# Nanobody variants against a HEPN domain-containing protein

Target, a HEPN domain-containing protein from Nitrospirota: MKERLMQARESMEEAKLLHKEKVGNKLVLAKLYHAMIYCLFALFRIKEIGHLTHADIIERFEKEYVMPGFFDASILKVLRHVYDLTHECDCEHMPVPADDDIRLTMQTAEEFITQTENCFKKM

Starting nanobody, numbered sequentially along the chain: QVQLQESGGGLVQPGGSLRLSCAASGSIASFSAAGWYRQAPGKQRELVAAIAPVGFTNYADSVKGRFTISRDNAKNTVYLQMNSLKPEDTAVYYCTAFSPKENEQYWGQGTQVTVSS

Structure prediction before any mutation:
Amino acid sequence: MKERLMQARESMEEAKLLHKEKVGNKLVLAKLYHAMIYCLFALFRIKEIGHLTHADIIERFEKEYVMPGFFDASILKVLRHVYDLTHECDCEHMPVPADDDIRLTMQTAEEFITQTENCFKKM
Amino acid sequence: QVQLQESGGGLVQPGGSLRLSCAASGSIASFSAAGWYRQAPGKQRELVAAIAPVGFTNYADSVKGRFTISRDNAKNTVYLQMNSLKPEDTAVYYCTAFSPKENEQYWGQGTQVTVSS
């Protein structure tokens, strides 16, 4: 669990650096997405990706963590939006993520990581 | 077929204690999230306590410090220890559990808790 939270923080720090350097919103969003996915891996004690899809894990997050009140629905809403932006279509017409999407996702990823860390500290 | 069976309800004096049990039957060793909800007459059902797959707990503000949710995975049982009971705790208490294998949320039939002089 500690390793997954370290991976989440590493992805978050990479996203912040890429954002500061103005490298491009697609790459920044991908790193923010990975940070949130690492939080999910911690919450479900996943050691290997295997055949479990990100969509499966996100659905379980809703049912097992959001609906029972462990995390705010706003985190799930952002996570789903980012999943859609990164996985919904393989077509060449996918738009570049807007700056507002990056700002909201960065704030949400930080909140998600912090809340997940705090939950494990209370154990 | 998965079934949840509540027990431990009853009539108790204010300040008393009760321990609710929710036993899961069938092949359900893999229940991940579980919880207790309650519904008083004329009110909407509300969350009382929940336990996450990795063991985090969450409580309604009205019961924090008085109620404790726990689980025994070997017995496939979820417990709600209720201390310092108040008349406001009077309700039907429902156990719920999510099974990732069946991708289904299960509910018990409910057990009555009455706190009265």

All structures and outcomes here were predicted by computation, and none was measured in an experiment.

## Variant 1

Ala52→Leu, in the binder's CDR2, sent computed binding sharply down from the starting design. Alanine had nestled against target Tyr65 and Phe70, whereas the leucine variant could not be placed reliably. The space beside those aromatic rings was probably too tight for a larger side chain.

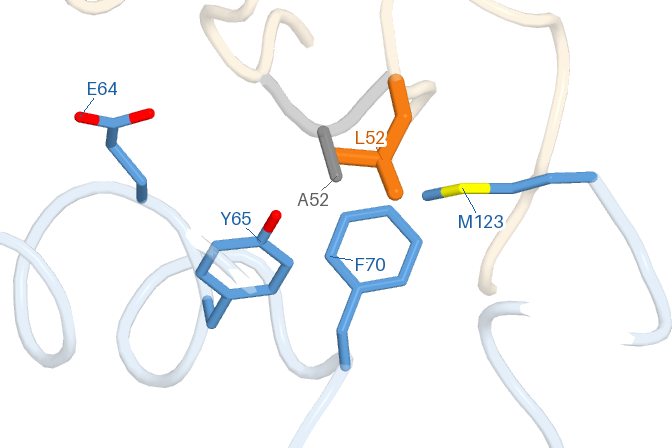
Ala52→Leu near target Tyr65 and Phe70, with the old side chain gray, the new one orange and target residues blue. In every panel, a dashed line is a polar contact in that particular model; the description keeps to bonds found in a majority of the models.

## Variant 2

Val54→Glu + Phe98→Tyr greatly underperformed the working design in silico. Val54 in CDR2 had rested against target Leu43, Arg45 and Phe120, with a backbone hydrogen bond to Arg45, while Phe98 in CDR3 lay against target Lys63 and Glu64. No dependable complex emerged. A charge in valine's largely hydrophobic niche may have been costly, though the mutations were not separated.

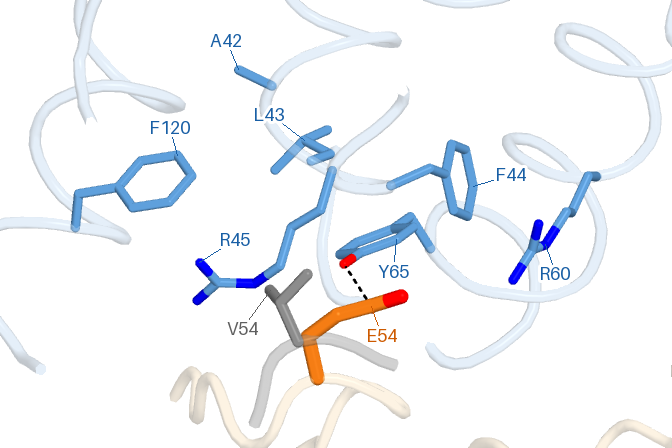
Val54→Glu with target Leu43, Arg45 and Phe120.

## Variant 3

With Ala52→Leu + Val54→Glu, the nanobody was less likely to bind, by the model. Both mutations replaced compact, nonpolar CDR2 residues that had met target aromatics, and the binding mode became uncertain. The contacts did not explain why the drop was smaller than with Leu52 alone.

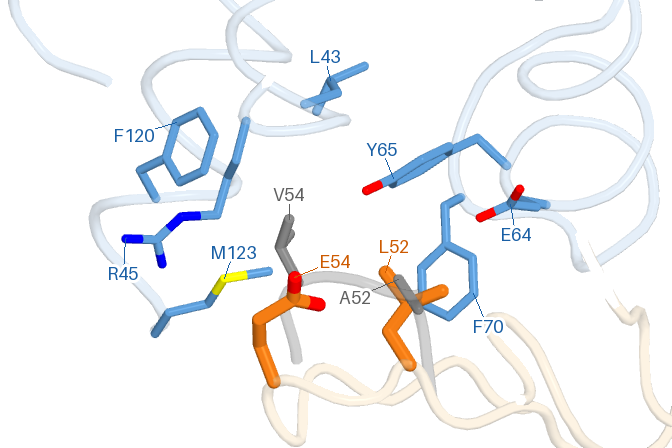
Ala52→Leu + Val54→Glu with target Leu43, Arg45, Tyr65 and Phe70.

## Variant 4

Pro53→Asp + Thr57→Ser, both in CDR2, lowered computed binding steeply. Pro53 had sat against target Glu64 and Tyr65, while Thr57 only grazed target Phe70. The variant had no trustworthy placement. Aspartate might have repelled Glu64 or loosened a loop that proline had stiffened, although serine could also have contributed.

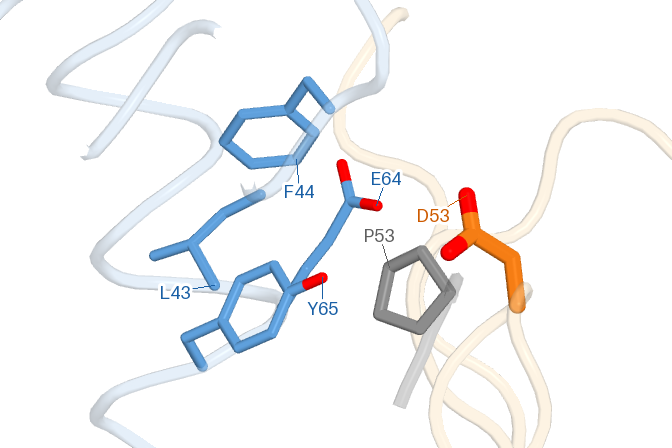
Pro53→Asp, laid onto the earlier design's pose, with target Glu64 and Tyr65.

## Variant 5

Val54→Glu + Gln105→Asp made binding far less likely, by the model. Gln105 in CDR3 had made no lasting contact with the target, so suspicion fell more on the loss of valine beside target Leu43 and Phe120. Without a reliable structure, an indirect effect of Asp105 could not be excluded.

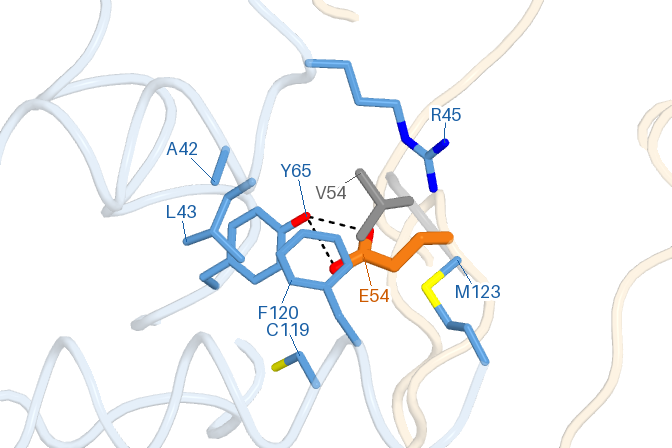
Val54→Glu among target Leu43, Arg45, Phe120 and Met123.

## Variant 6

For Val54→Glu + Phe56→Leu, computed binding fell a long way. Phe56 in CDR2 had spanned a hydrophobic patch formed by target Leu43, Tyr65, Phe70, Cys119, Phe120 and Met123. The model could not settle on a complex. Leucine plausibly covered less of that patch while glutamate brought a charge to its edge.

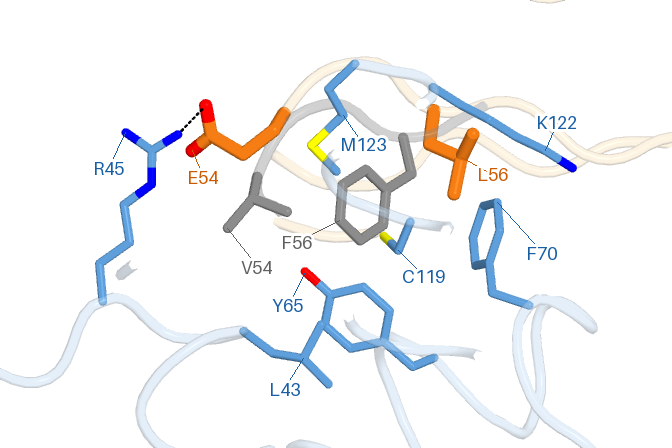
Val54→Glu + Phe56→Leu with target Leu43, Tyr65, Phe70 and Cys119.

## Variant 7

Ala52→Ile underperformed by a wide margin in silico. As with leucine, alanine's fit against target Tyr65 and Phe70 gave way to an uncertain placement. Similar results from differently branched side chains suggested that size was the problem. The starting sequence remained the working design.

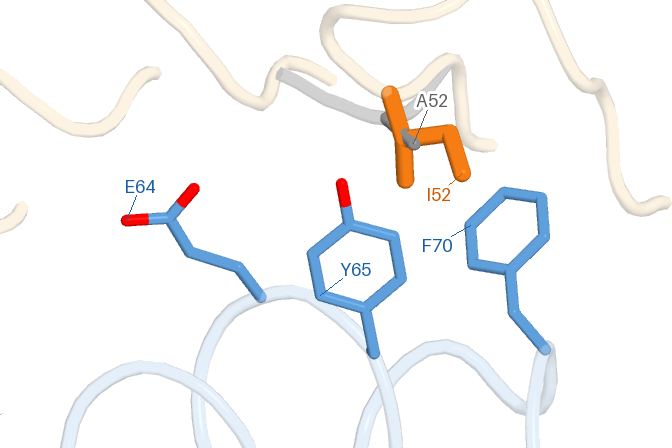
Ala52→Ile beside target Glu64, Tyr65 and Phe70.

## Variant 8

Phe98→Tyr + Asn103→Arg, both in CDR3, raised computed binding and were carried into the working design. Tyr98 kept the contacts with target Lys63 and Glu64. Asn103 had only brushed target Glu59 and Lys63, whereas Arg103 formed salt bridges with Asp56 and Glu59 on the target helix. A long, positive side chain reaching those acids was a plausible source of the gain, though it was not tested alone.

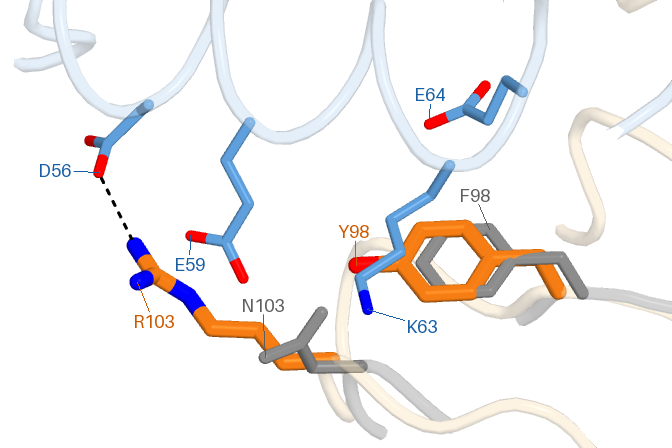
Phe98→Tyr + Asn103→Arg with target Asp56, Glu59, Lys63 and Glu64.

## Variant 9

Tyr98→Ile + Arg103→Ser left computed binding about level, and the working design stood. Ile98 still lay against target Lys63 and Glu64. The salt bridges disappeared, as did binder Pro100's contact with target Arg60, but Ser103 gained a backbone hydrogen bond to Lys63. CDR3 apparently had more than one workable way to meet this helix.

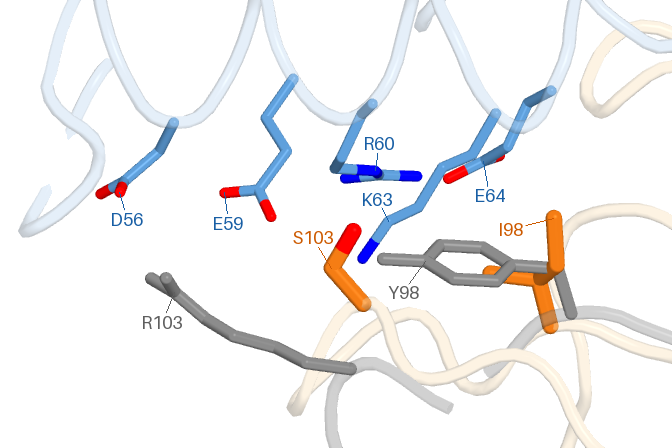
Tyr98→Ile + Arg103→Ser with target Asp56, Glu59, Lys63 and Glu64.

## Variant 10

Pro100→Arg, in CDR3, roughly matched the working design in silico and was not kept. Proline had leaned on target Arg60. Arginine retained that contact and added a salt bridge to target Glu64, but also placed its positive charge near Arg60. Attraction and repulsion may have cancelled.

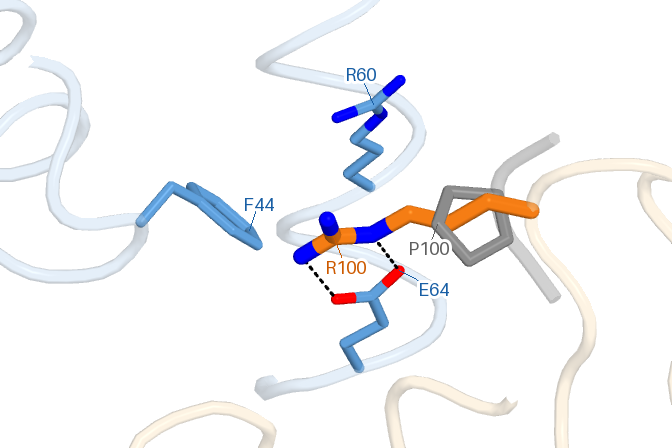
Pro100→Arg near target Phe44, Arg60 and Glu64.

## Variant 11

The Ser32→Leu + Tyr98→Phe variant was much less likely to bind, by the model. Ser32 in CDR1 had hydrogen-bonded to target Glu64, which a leucine side chain cannot do, and no convincing complex was found. Since phenylalanine had already fitted against target Lys63 and Glu64 in the starting design, Leu32 seemed the likelier cause.

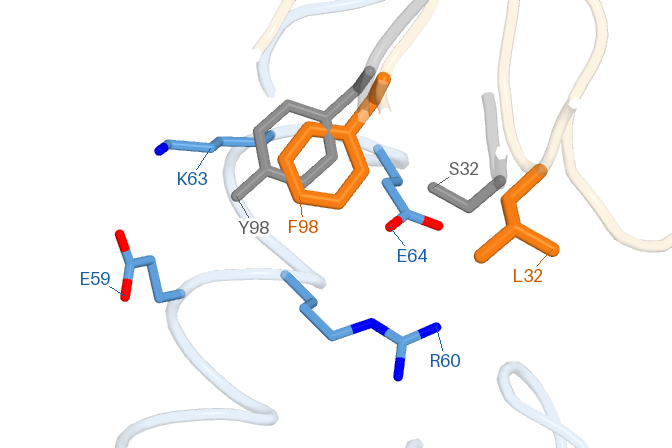
Ser32→Leu + Tyr98→Phe with target Arg60, Lys63 and Glu64.

## Variant 12

Ala50→Ile + Ile51→Asn, in CDR2, brought a large fall in computed binding. Ala50 had pressed against target Phe70, which Ile51 only skimmed, and the variant's placement was unreliable. Isoleucine at 50 may have crowded the ring, or a polar residue at 51 may have unsettled the nanobody's own packing.

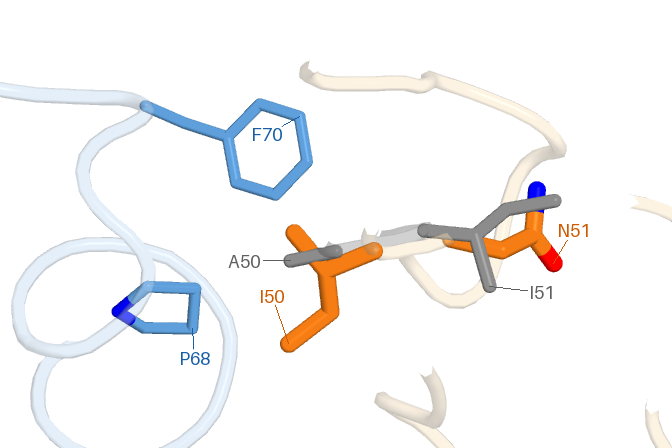
Ala50→Ile + Ile51→Asn beside target Pro68 and Phe70.

## Variant 13

Ala33→Leu + Tyr98→Ile heavily underperformed in silico. Ala33 in CDR1 and Tyr98 had both contacted target Glu64, and the new complex could not be modelled with confidence. Ile98 had been tolerated alongside Ser103 in variant 9, which pointed tentatively to excess bulk at position 33.

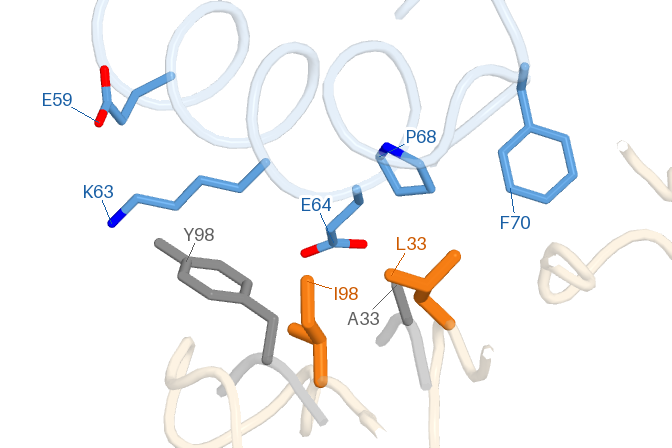
Ala33→Leu + Tyr98→Ile with target Lys63, Glu64 and Phe70.

## Variant 14

Asn58→Leu, in CDR2, outperformed the working design in silico and was adopted. Asparagine had hydrogen-bonded to the backbone of target Pro68 and Gly69 and touched Phe70. Leucine gave up those bonds and lay against Gly69 and Phe70. Nonpolar contact with this target loop seemed worth more, perhaps because an amide must shed water before bonding to a partner.

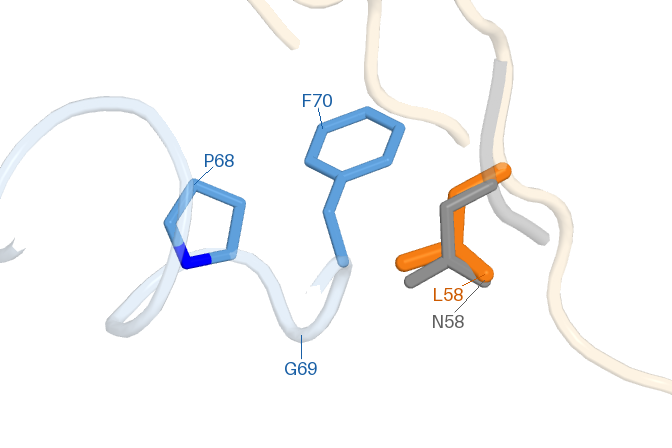
Asn58→Leu with target Pro68, Gly69 and Phe70.

## Variant 15

With Val54→Ile + Thr57→Lys, binding was about as likely as before, by the model, and neither mutation was retained. Ile54 kept valine's neighbours and also reached target Phe44, but lacked the backbone hydrogen bond to target Arg45, possibly an even trade. Lys57, like threonine, made only glancing contact with target Phe70.

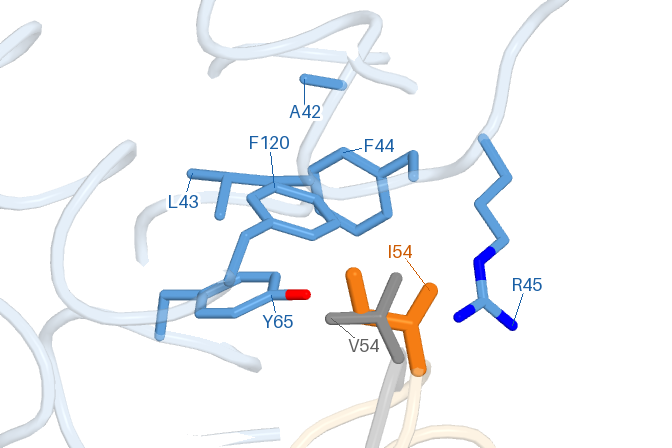
Val54→Ile among target Leu43, Phe44, Arg45 and Phe120.

## Variant 16

Ser32→Gly + Tyr98→Phe moved computed binding up, and this variant became the working design. Glycine lost serine's hydrogen bond to target Glu64 and hardly met the target, but neighbouring binder Ala33 gained a backbone hydrogen bond to Glu64. Phe98 preserved the contacts with target Lys63 and Glu64. Glycine may have let the CDR1 backbone settle closer, though each mutation's share was unresolved.

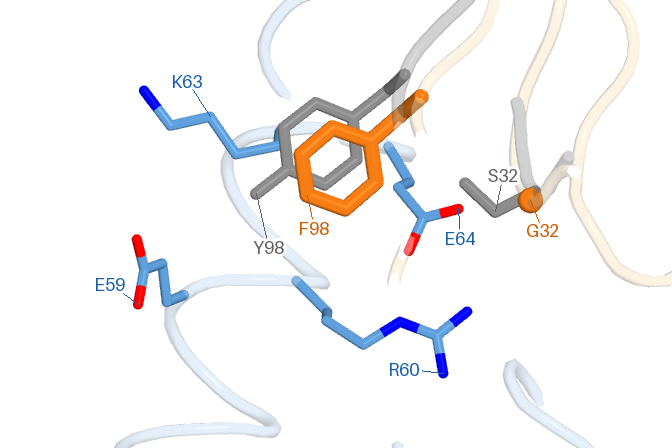
Ser32→Gly + Tyr98→Phe with target Arg60, Lys63 and Glu64.

## Variant 17

Gly32→Leu made the nanobody less likely to bind, by the model. Where glycine had brushed target Arg60 and Glu64, leucine found no stable contact, and binder Ala33 lost its backbone hydrogen bond to Glu64. This single mutation supported the idea that glycine helped by positioning its neighbour.

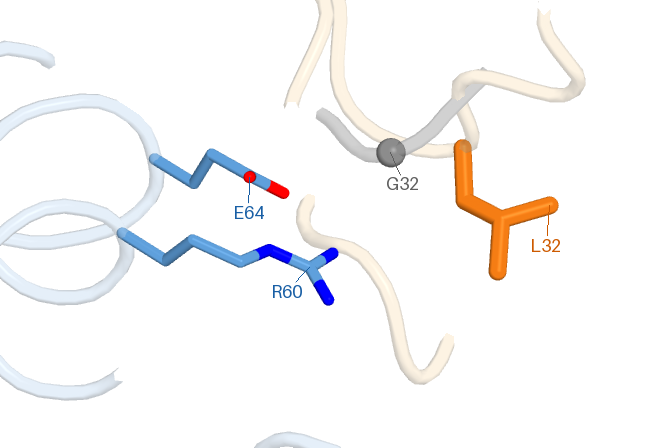
Gly32→Leu near target Arg60 and Glu64.

## Variant 18

After Phe56→Ser + Leu58→Thr, computed binding went down. Of the broad target patch that Phe56 had covered, serine reached only Cys119. Thr58 held on to target Phe70 but lost Gly69. Both residues were smaller and more polar, so reduced hydrophobic burial was the likely explanation.

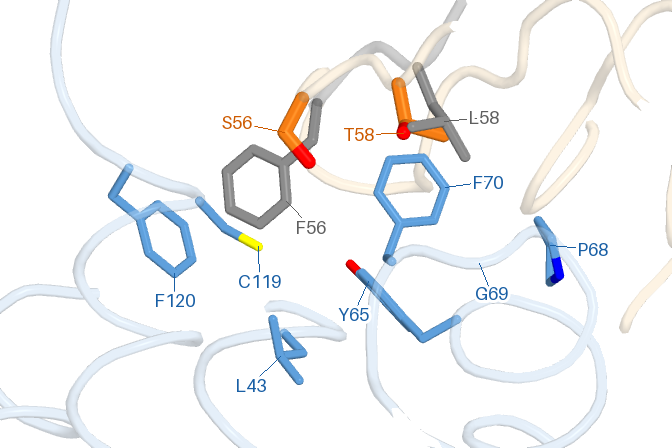
Phe56→Ser + Leu58→Thr with target Leu43, Gly69, Phe70 and Cys119.

## Variant 19

Ile51→Pro + Phe98→Tyr severely underperformed the working design in silico. The nanobody shifted on the target, with Tyr98 now hydrogen-bonding to target Glu59 and lying against Glu59, Arg60 and Lys63. Binder Ala33 lost its bond to target Glu64, and binder Phe56 left target Leu43 and Tyr65. Pro51, like isoleucine, scarcely reached target Phe70. Because Tyr98 had been accommodated earlier, distortion of the CDR2 backbone by proline seemed the likelier cause.

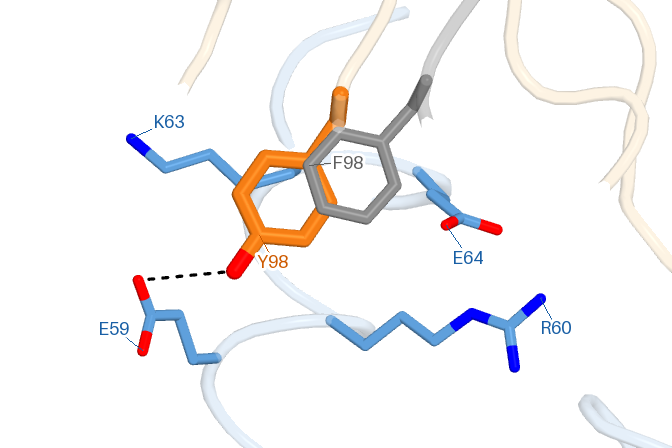
Phe98→Tyr with target Glu59, Arg60, Lys63 and Glu64.

## Final design

The best design was variant 16, which differed from the start by Ser32→Gly + Asn58→Leu + Asn103→Arg, position 98 having returned to phenylalanine. It far outperformed the starting nanobody in silico, and its interface was predicted with confidence.

Final sequence: QVQLQESGGGLVQPGGSLRLSCAASGSIASFGAAGWYRQAPGKQRELVAAIAPVGFTLYADSVKGRFTISRDNAKNTVYLQMNSLKPEDTAVYYCTAFSPKEREQYWGQGTQVTVSS

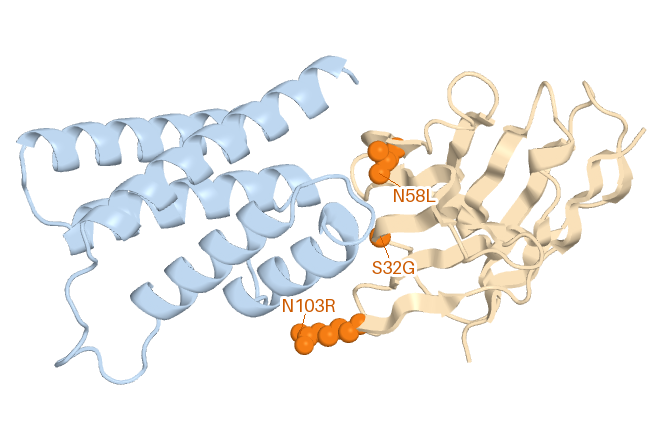
The whole final complex, with the target pale blue, the binder pale orange and side chains that differ from the start as orange spheres.

## What the target wanted from a binder

The predictions favored a closely fitted, nonpolar CDR2. Small Ala50 and Ala52 sat against target Phe70, Pro53 met target Phe44, Glu64 and Tyr65, and valine or isoleucine at 54 suited the niche by target Leu43 and Phe120. The large aromatic Phe56 covered the main hydrophobic patch, and leucine was preferred over asparagine at 58, beside target Gly69 and Phe70.

Along the target's charged helix, the model favored binder Gly32 and Ala33, with a backbone hydrogen bond to target Glu64. In CDR3, hydrophobic Phe98 lay against target Lys63 and Glu64, Pro100 met target Arg60, and Arg103 kept a salt bridge to target Asp56. This loop appeared more forgiving, since Arg100, or Ile98 with Ser103, left computed binding about unchanged.

The clearest things to avoid, by the predictions, were added bulk at binder position 52 and leucine at 32. Evidence from paired mutations, and so less certain, also argued against larger residues at 33 and 50, asparagine or proline at 51, acidic residues at 53 and 54, and smaller replacements for Phe56.